# Substitutions in a minibinder modeled against an EthD domain-containing protein

A phenylalanine, set on a helix among mostly small or polar residues, distinguishes the surface of the Botryosphaeriaceae EthD domain-containing protein that served as the target site. A helical minibinder of 77 residues was varied against this protein. All structures were computed, and the effects on binding are estimates that no experiment has checked.

Target sequence: MAITSTILYPNTPGKKFDLEYYLNTHMSLTEKVWGPLGLTSWRVVEFKAGADGGPPPYRLKTETVWESREKLDAAVANEQTSTIFGDVANFTDEAWIGMLGEEVGRSQKS

Starting binder sequence: DKRTASRLLIILARIVFELYQNGEITKDDYNELLEREQEFVSDSDDELSFAELFAKAMELIAEAVEEFKERRAREAQ

The predicted pose of the binder on its target:
């Protein structure tokens, strides 16, 4: 059973977010530490506009996909995971929002 | 169990990040505290409830913050 986790980063005016560091350094660190521990894929989406055409309330989301809930839980509890959480201070001034989910549908090609 | 540990560590990481974000601890203190919390949760007895572990973790955080303040005060003299 595939488990997904979503992290949202806020888009508060005047707050810093270093996207290049995030993609090139933070996600590389995350892959190094969690890749062997059941992380199967990730993707990052940068939000360009809110539905009203104004600034989006969140600037970025990252989705991670895991082999199982047990693997995700063990990975978060792993000794090396503090390096991932510690790295957050290097790219953002704002606390993230995290959610755990399970995929319940997707389109299929015929 | 690993699920309780996982939930606790995510919550604690955010709390500690907010301390850093608010200027109450330095970036070095933030990283040190994350390691301390990881070790605390890793070493904790499986018989403790989530609420008991959270309360102990919050005591650890409060003690560490006072330690960091005392250390910085000594360095400034």

Each design was made from the running best, initially the starting binder, and its substitutions were carried forward only if it became the new running best. All substitutions were in the binder.

## 1. R3D and R14W

In helix 1, binder R3 formed a salt bridge with target D73 and lay against the like-charged target R69. Binder R14 rested on target A95 and W96 and hydrogen-bonded to the W96 backbone. Together, R3D and R14W were strongly disfavored by the calculation and were discarded. The variant could not be placed reliably on the target. Aspartate may have repelled target D73, and tryptophan may have fitted poorly where arginine had reached the backbone, but their effects could not be separated.

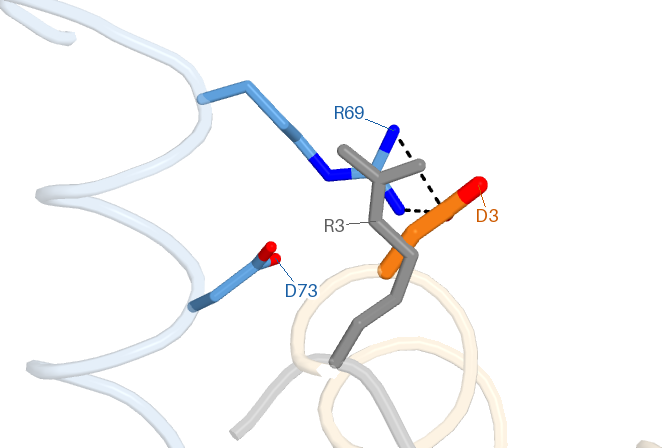
Binder R3D beside target R69 and D73, with the old side chain in gray, the new one in orange and target residues in blue. The close-ups each come from a single predicted structure, whose polar contacts are dashed; a bond that most other predictions lack is treated as absent in the text.

## 2. L9I

L9I altered the branching of a helix 1 side chain that touched target V76 and A77. The predicted effect was neutral, and leucine stayed. Isoleucine kept both contacts and also reached target F85, while binder A13 lost contact with target W96. The gain and loss may have offset each other.

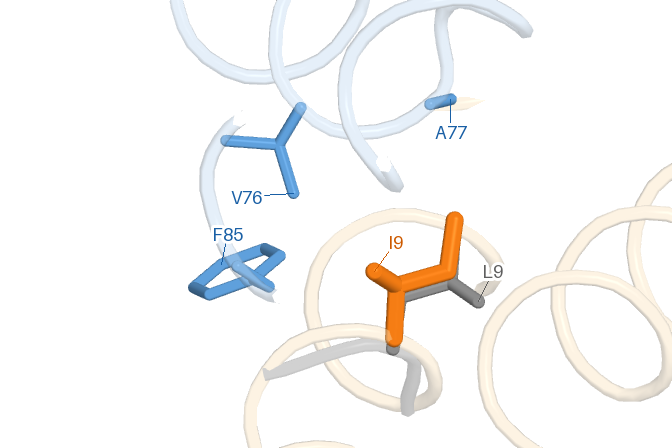
Binder L9I with target V76, A77 and F85.

## 3. L9Y and Y20D

L9Y and Y20D replaced the helix 1 leucine lying against target V76 and A77 and the tyrosine lying against target A89. This design was far inferior by the score and was dropped. Modeling gave no dependable arrangement of the complex. Crowding at binder position 9 or loss of nonpolar cover over target A89 could each have contributed.

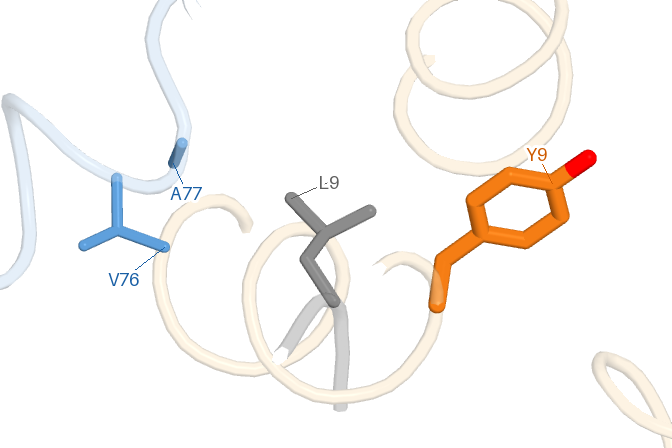
Binder L9Y, laid onto the earlier design's pose, with target V76 and A77.

## 4. F17V

F17V shortened a helix 1 residue whose ring nestled against target V88, A89 and the loop from T92 to W96. The variant was predicted to bind much more weakly, so phenylalanine was retained. Valine reached only target A95, although binder K2 gained a contact with target A74. The small, branched side chain probably left empty much of the space that the ring had filled between helix and loop.

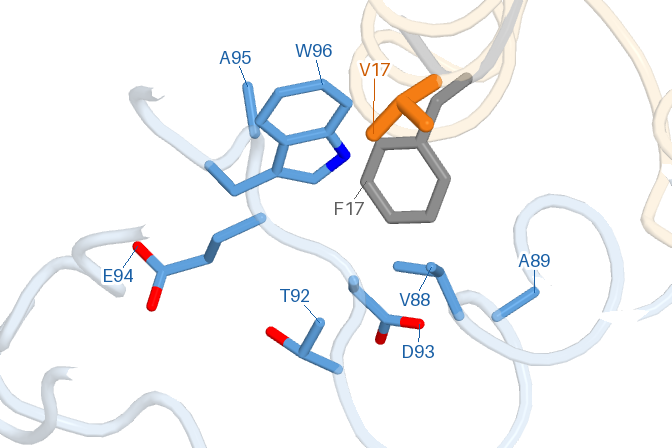
Binder F17V with target V88, A89 and T92 through W96.

## 5. I10F

Binder I10, in helix 1, contacted target V76 before the substitution I10F. The calculation showed no real preference, and the running best stood. The ring met target I7, F85 and G98 in place of V76, and binder Y30 gained packing against target F85. Reaching a different patch apparently repaid only what was given up.

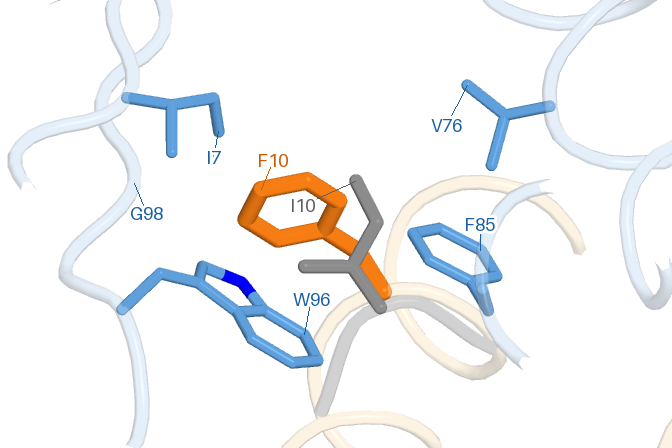
Binder I10F among target I7, V76, F85, W96 and G98.

## 6. K2E and E18K

K2E and E18K reversed charges in helix 1, where binder K2 touched target D73 and binder E18 only grazed target A95. Predicted binding was essentially unchanged, and neither was kept. The new glutamate contacted target D73 and A74, and the new lysine settled against target A95. Neither original residue had formed a salt bridge with the target, which may explain the tolerance.

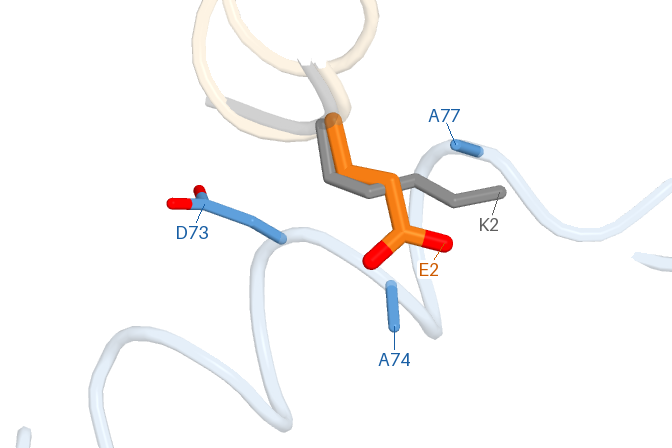
Binder K2E near target D73, A74 and A77.

## 7. A13D

A13D put a carboxylate in helix 1 where alanine had faced target F85 and W96. The predicted effect was negative, and the design was set aside. Aspartate kept only the contact with target F85. Binder L9 lost target V76 and binder F17 lost target W96, although binder K2, I10 and N31 gained contacts. A likely cost was stripping water from a charged group beside aromatic rings that offered no countercharge.

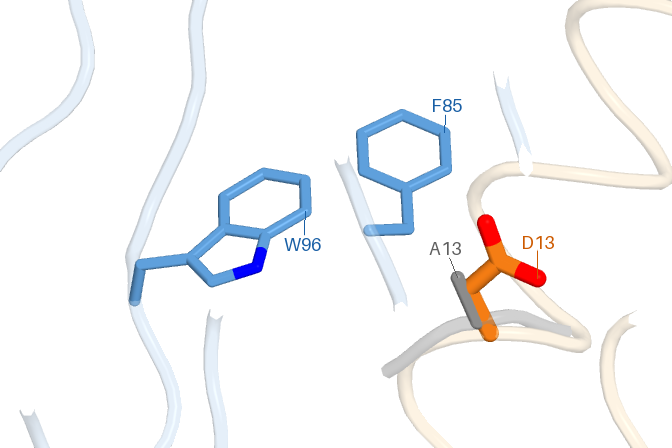
Binder A13D with target F85 and W96.

## 8. F17R

F17R exchanged the helix 1 ring that met target V88, A89 and T92 through W96 for a long, charged side chain. The substitution was expected to hurt severely and was not adopted. Arginine merely brushed target V88, E94 and A95. Among other shifts, binder I10 gained target F85 and W96, while binder A13 lost target W96. Taken with F17V, this suggested that the site needed a broad nonpolar surface, which neither a small hydrophobe nor a long cation supplied.

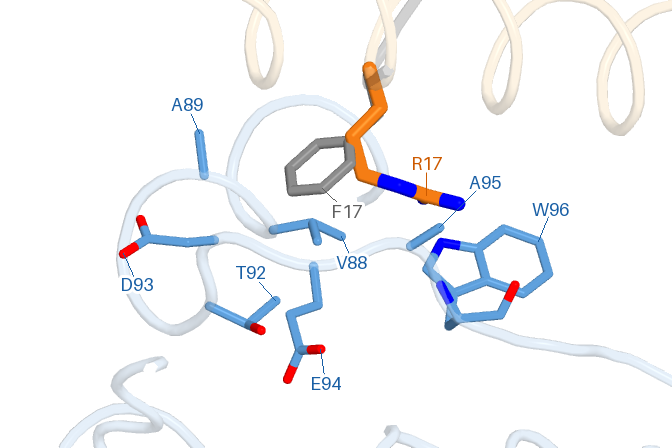
Binder F17R with target V88, A89 and the loop from T92 to W96.

## 9. E35D

In helix 2, E35D shortened an acidic side chain that was in marginal contact with target S82. The design was level with the running best by the score, and glutamate remained. Aspartate formed a hydrogen bond to target S82. Such bonds at an interface edge often just replace bonds to water, which may be why this one added little.

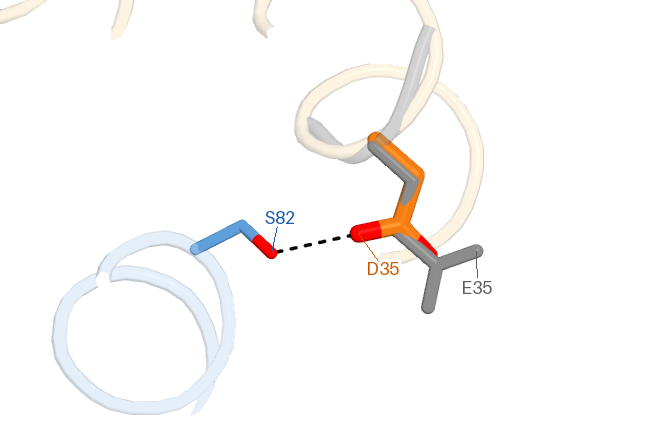
Binder E35D beside target S82.

## 10. Q38F

Q38F replaced a helix 2 glutamine that hydrogen-bonded to the backbone of target A77 and N78 and leaned on target E79. The variant was predicted to bind more tightly and became the running best. Phenylalanine lay against target E79, T81, S82 and F85. Elsewhere, binder S42 gained a hydrogen bond to target E79, binder K2 and N31 reached target A74 and G86 respectively, and binder L9 lost target V76. Covering the target helix and meeting its aromatic ring probably outweighed the lost backbone bonds.

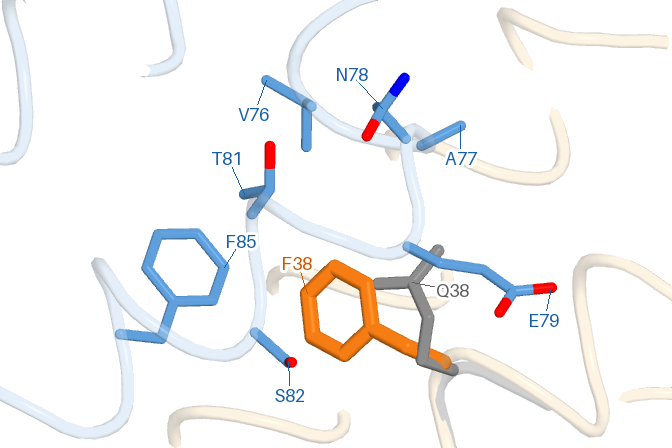
Binder Q38F with target V76 through E79, T81, S82 and F85.

## 11. A5L and Y30M

A5L enlarged a helix 1 residue that scarcely reached target A77. Y30M replaced a helix 2 tyrosine that hydrogen-bonded to the target F85 backbone and covered target G86 and A89. The calculation disfavored the pair, and both were discarded. Leucine remained at the fringe of target A77, while methionine kept only target G86. Loss of the tyrosine's bond and packing was the likelier cause, though neither substitution was tried alone.

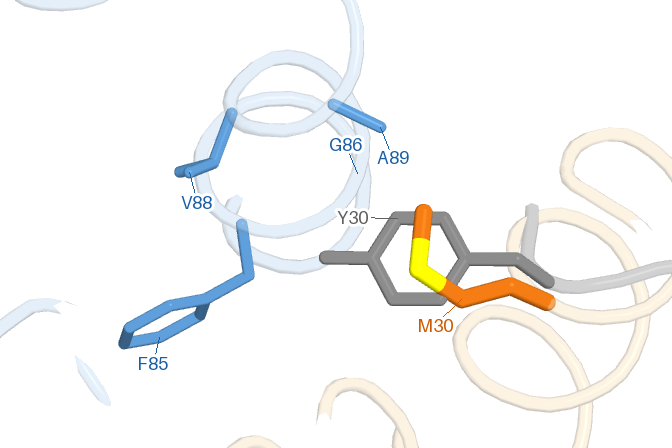
Binder Y30M with target F85, G86, V88 and A89.

## 12. N31M

N31M made a helix 2 residue touching target G86 nonpolar. It was expected neither to help nor to hurt, so asparagine stayed. Methionine touched the same glycine and gained no other partner, suggesting that its extra nonpolar surface found little to cover.

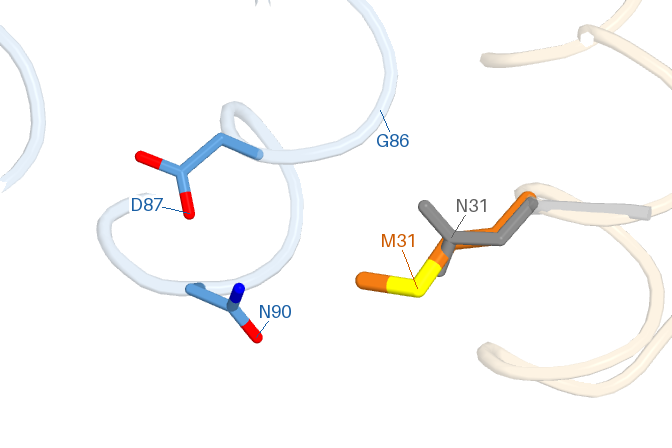
Binder N31M near target G86, D87 and N90.

## 13. K2R

K2R preserved the positive charge of a helix 1 residue now resting on target D73 and A74. The predicted effect was negligible, and the substitution was not kept. Arginine made the same contacts without forming a salt bridge. Along with design 6, this suggested a permissive position.

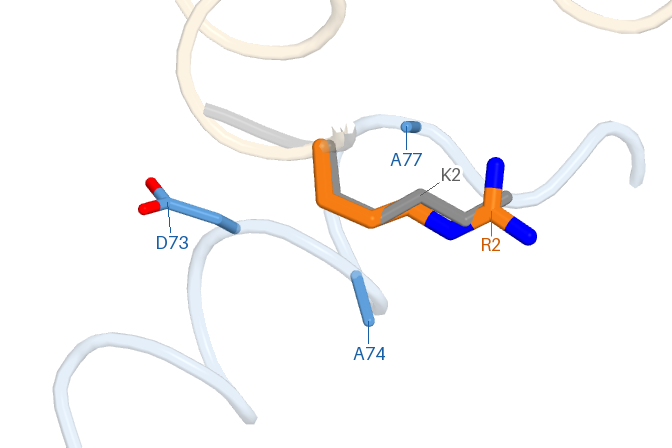
Binder K2R with target D73, A74 and A77.

## 14. Q21R and L34V

Q21R changed a helix 1 residue that touched target D93 and hydrogen-bonded to its backbone, while L34V shortened a helix 2 residue lying on target F85. The pair was about even by the score, leaving the running best in place. Arginine preserved the glutamine's interactions and added target E94, and valine contacted target S82, F85 and G86. Binder I10 gained target F85, but binder K27 lost its hydrogen bond to target N90 and binder N31 lost target G86. These changes may have balanced out.

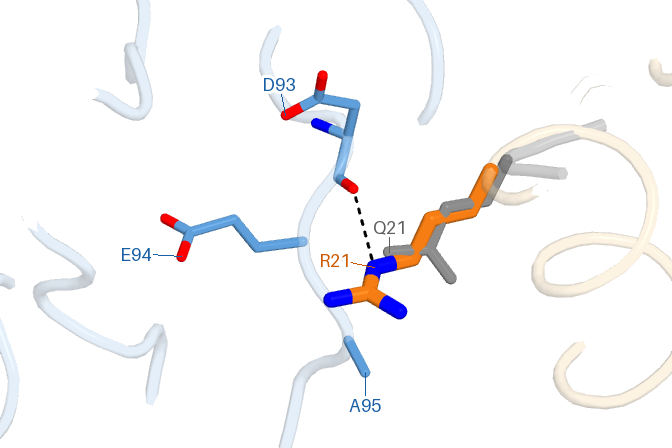
Binder Q21R beside target D93, E94 and A95.

## 15. F38I

F38I put a branched aliphatic side chain in place of the helix 2 ring that spanned target E79, T81, S82 and F85. The predicted effect was strongly negative, and phenylalanine was retained. Isoleucine reached only target T81 and S82. Binder K2 and R3 lost their packing against target D73, although binder L9 regained target V76 and binder S42 bonded to the target A77 backbone. Hydrophobicity alone seemed insufficient here, since isoleucine, like the original glutamine, fell short of target F85.

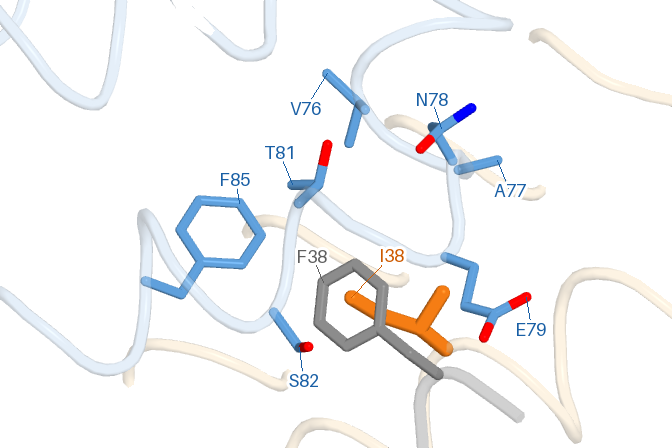
Binder F38I with target V76 through E79, T81, S82 and F85.

## 16. E35Y

E35Y introduced an aromatic ring at the helix 2 position that skimmed target S82. The calculation neither favored nor disfavored it, and glutamate stayed. Tyrosine also made only glancing contact with that serine, and binder E39 came near the like-charged target E79. As with E35D, the position appeared too peripheral to matter much.

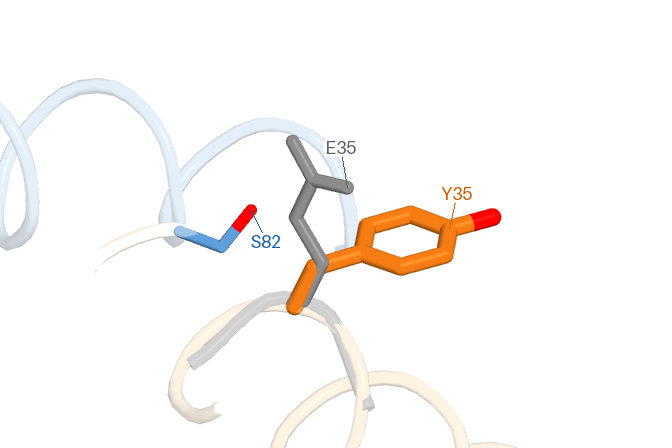
Binder E35Y beside target S82.

## 17. A13H and S42L

A13H enlarged the helix 1 alanine, which in the running best touched target F85. S42L replaced a helix 2 serine that contacted and hydrogen-bonded to target E79. This design was superior by the score and became the running best. Histidine hydrogen-bonded to the target F85 backbone and fitted against target F85, V88 and W96, while leucine lay on target A77 and E79. Binder L9 regained target V76, binder N31 lost target G86, and binder D43 was no longer close to the like-charged target E79. Unlike aspartate, a largely neutral ring could plausibly fill the aromatic surroundings while satisfying a polar group. Leucine may also have extended the nonpolar interface, so the gain could not be assigned to either substitution.

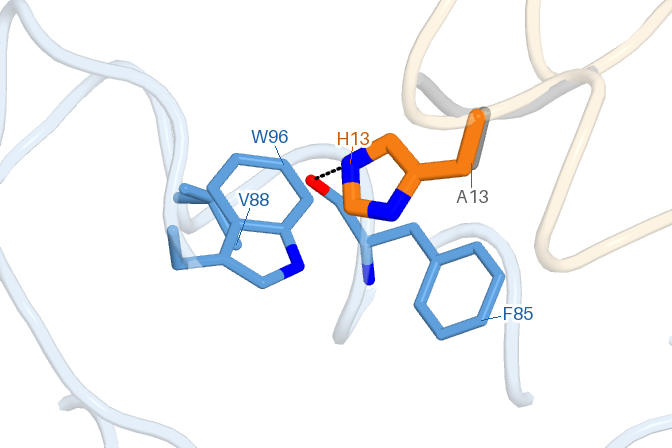
Binder A13H with target F85, V88 and W96.

## The resulting design and the target's preferences

Design 17 was the best overall. It carried A13H, Q38F and S42L, had a confidently modeled interface, and was predicted to bind far more tightly than the starting binder.

Final binder sequence: DKRTASRLLIILHRIVFELYQNGEITKDDYNELLEREFEFVLDSDDELSFAELFAKAMELIAEAVEEFKERRAREAQ

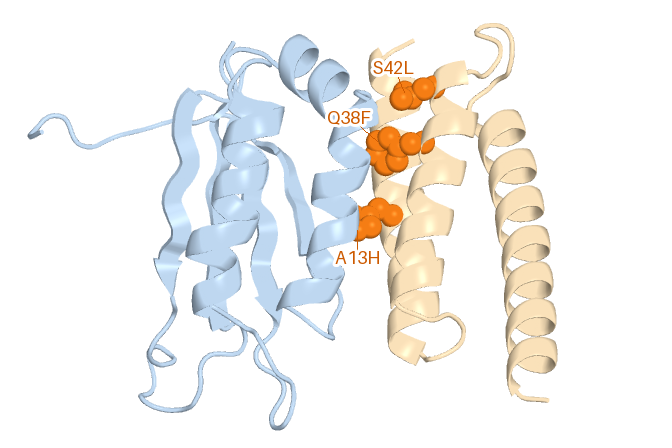
The whole final complex, with the target in pale blue, the binder in pale orange and the side chains that differ from the start as orange spheres.

The predictions favored an interface carried by phenylalanines at binder positions 17 and 38, the first against target V88, A89 and the T92 to W96 loop, and the second against target T81, S82 and F85. They also favored histidine at binder position 13 combined with leucine at 42. Binder R3, L9, R14, Y20 and Y30 appeared worth preserving for their salt bridge, backbone hydrogen bonds or packing, although that evidence came from paired substitutions, and isoleucine was tolerated at position 9. The changes tried at binder positions 2, 10, 18, 21, 31, 34 and 35 made little predicted difference, even when they added contacts.

The calculations argued against valine or arginine at binder position 17, isoleucine at 38 and a negative charge at 13. Overall, they favored rings broad enough to cover the surface around target F85 and W96, supported by hydrogen bonds to the nearby target backbone.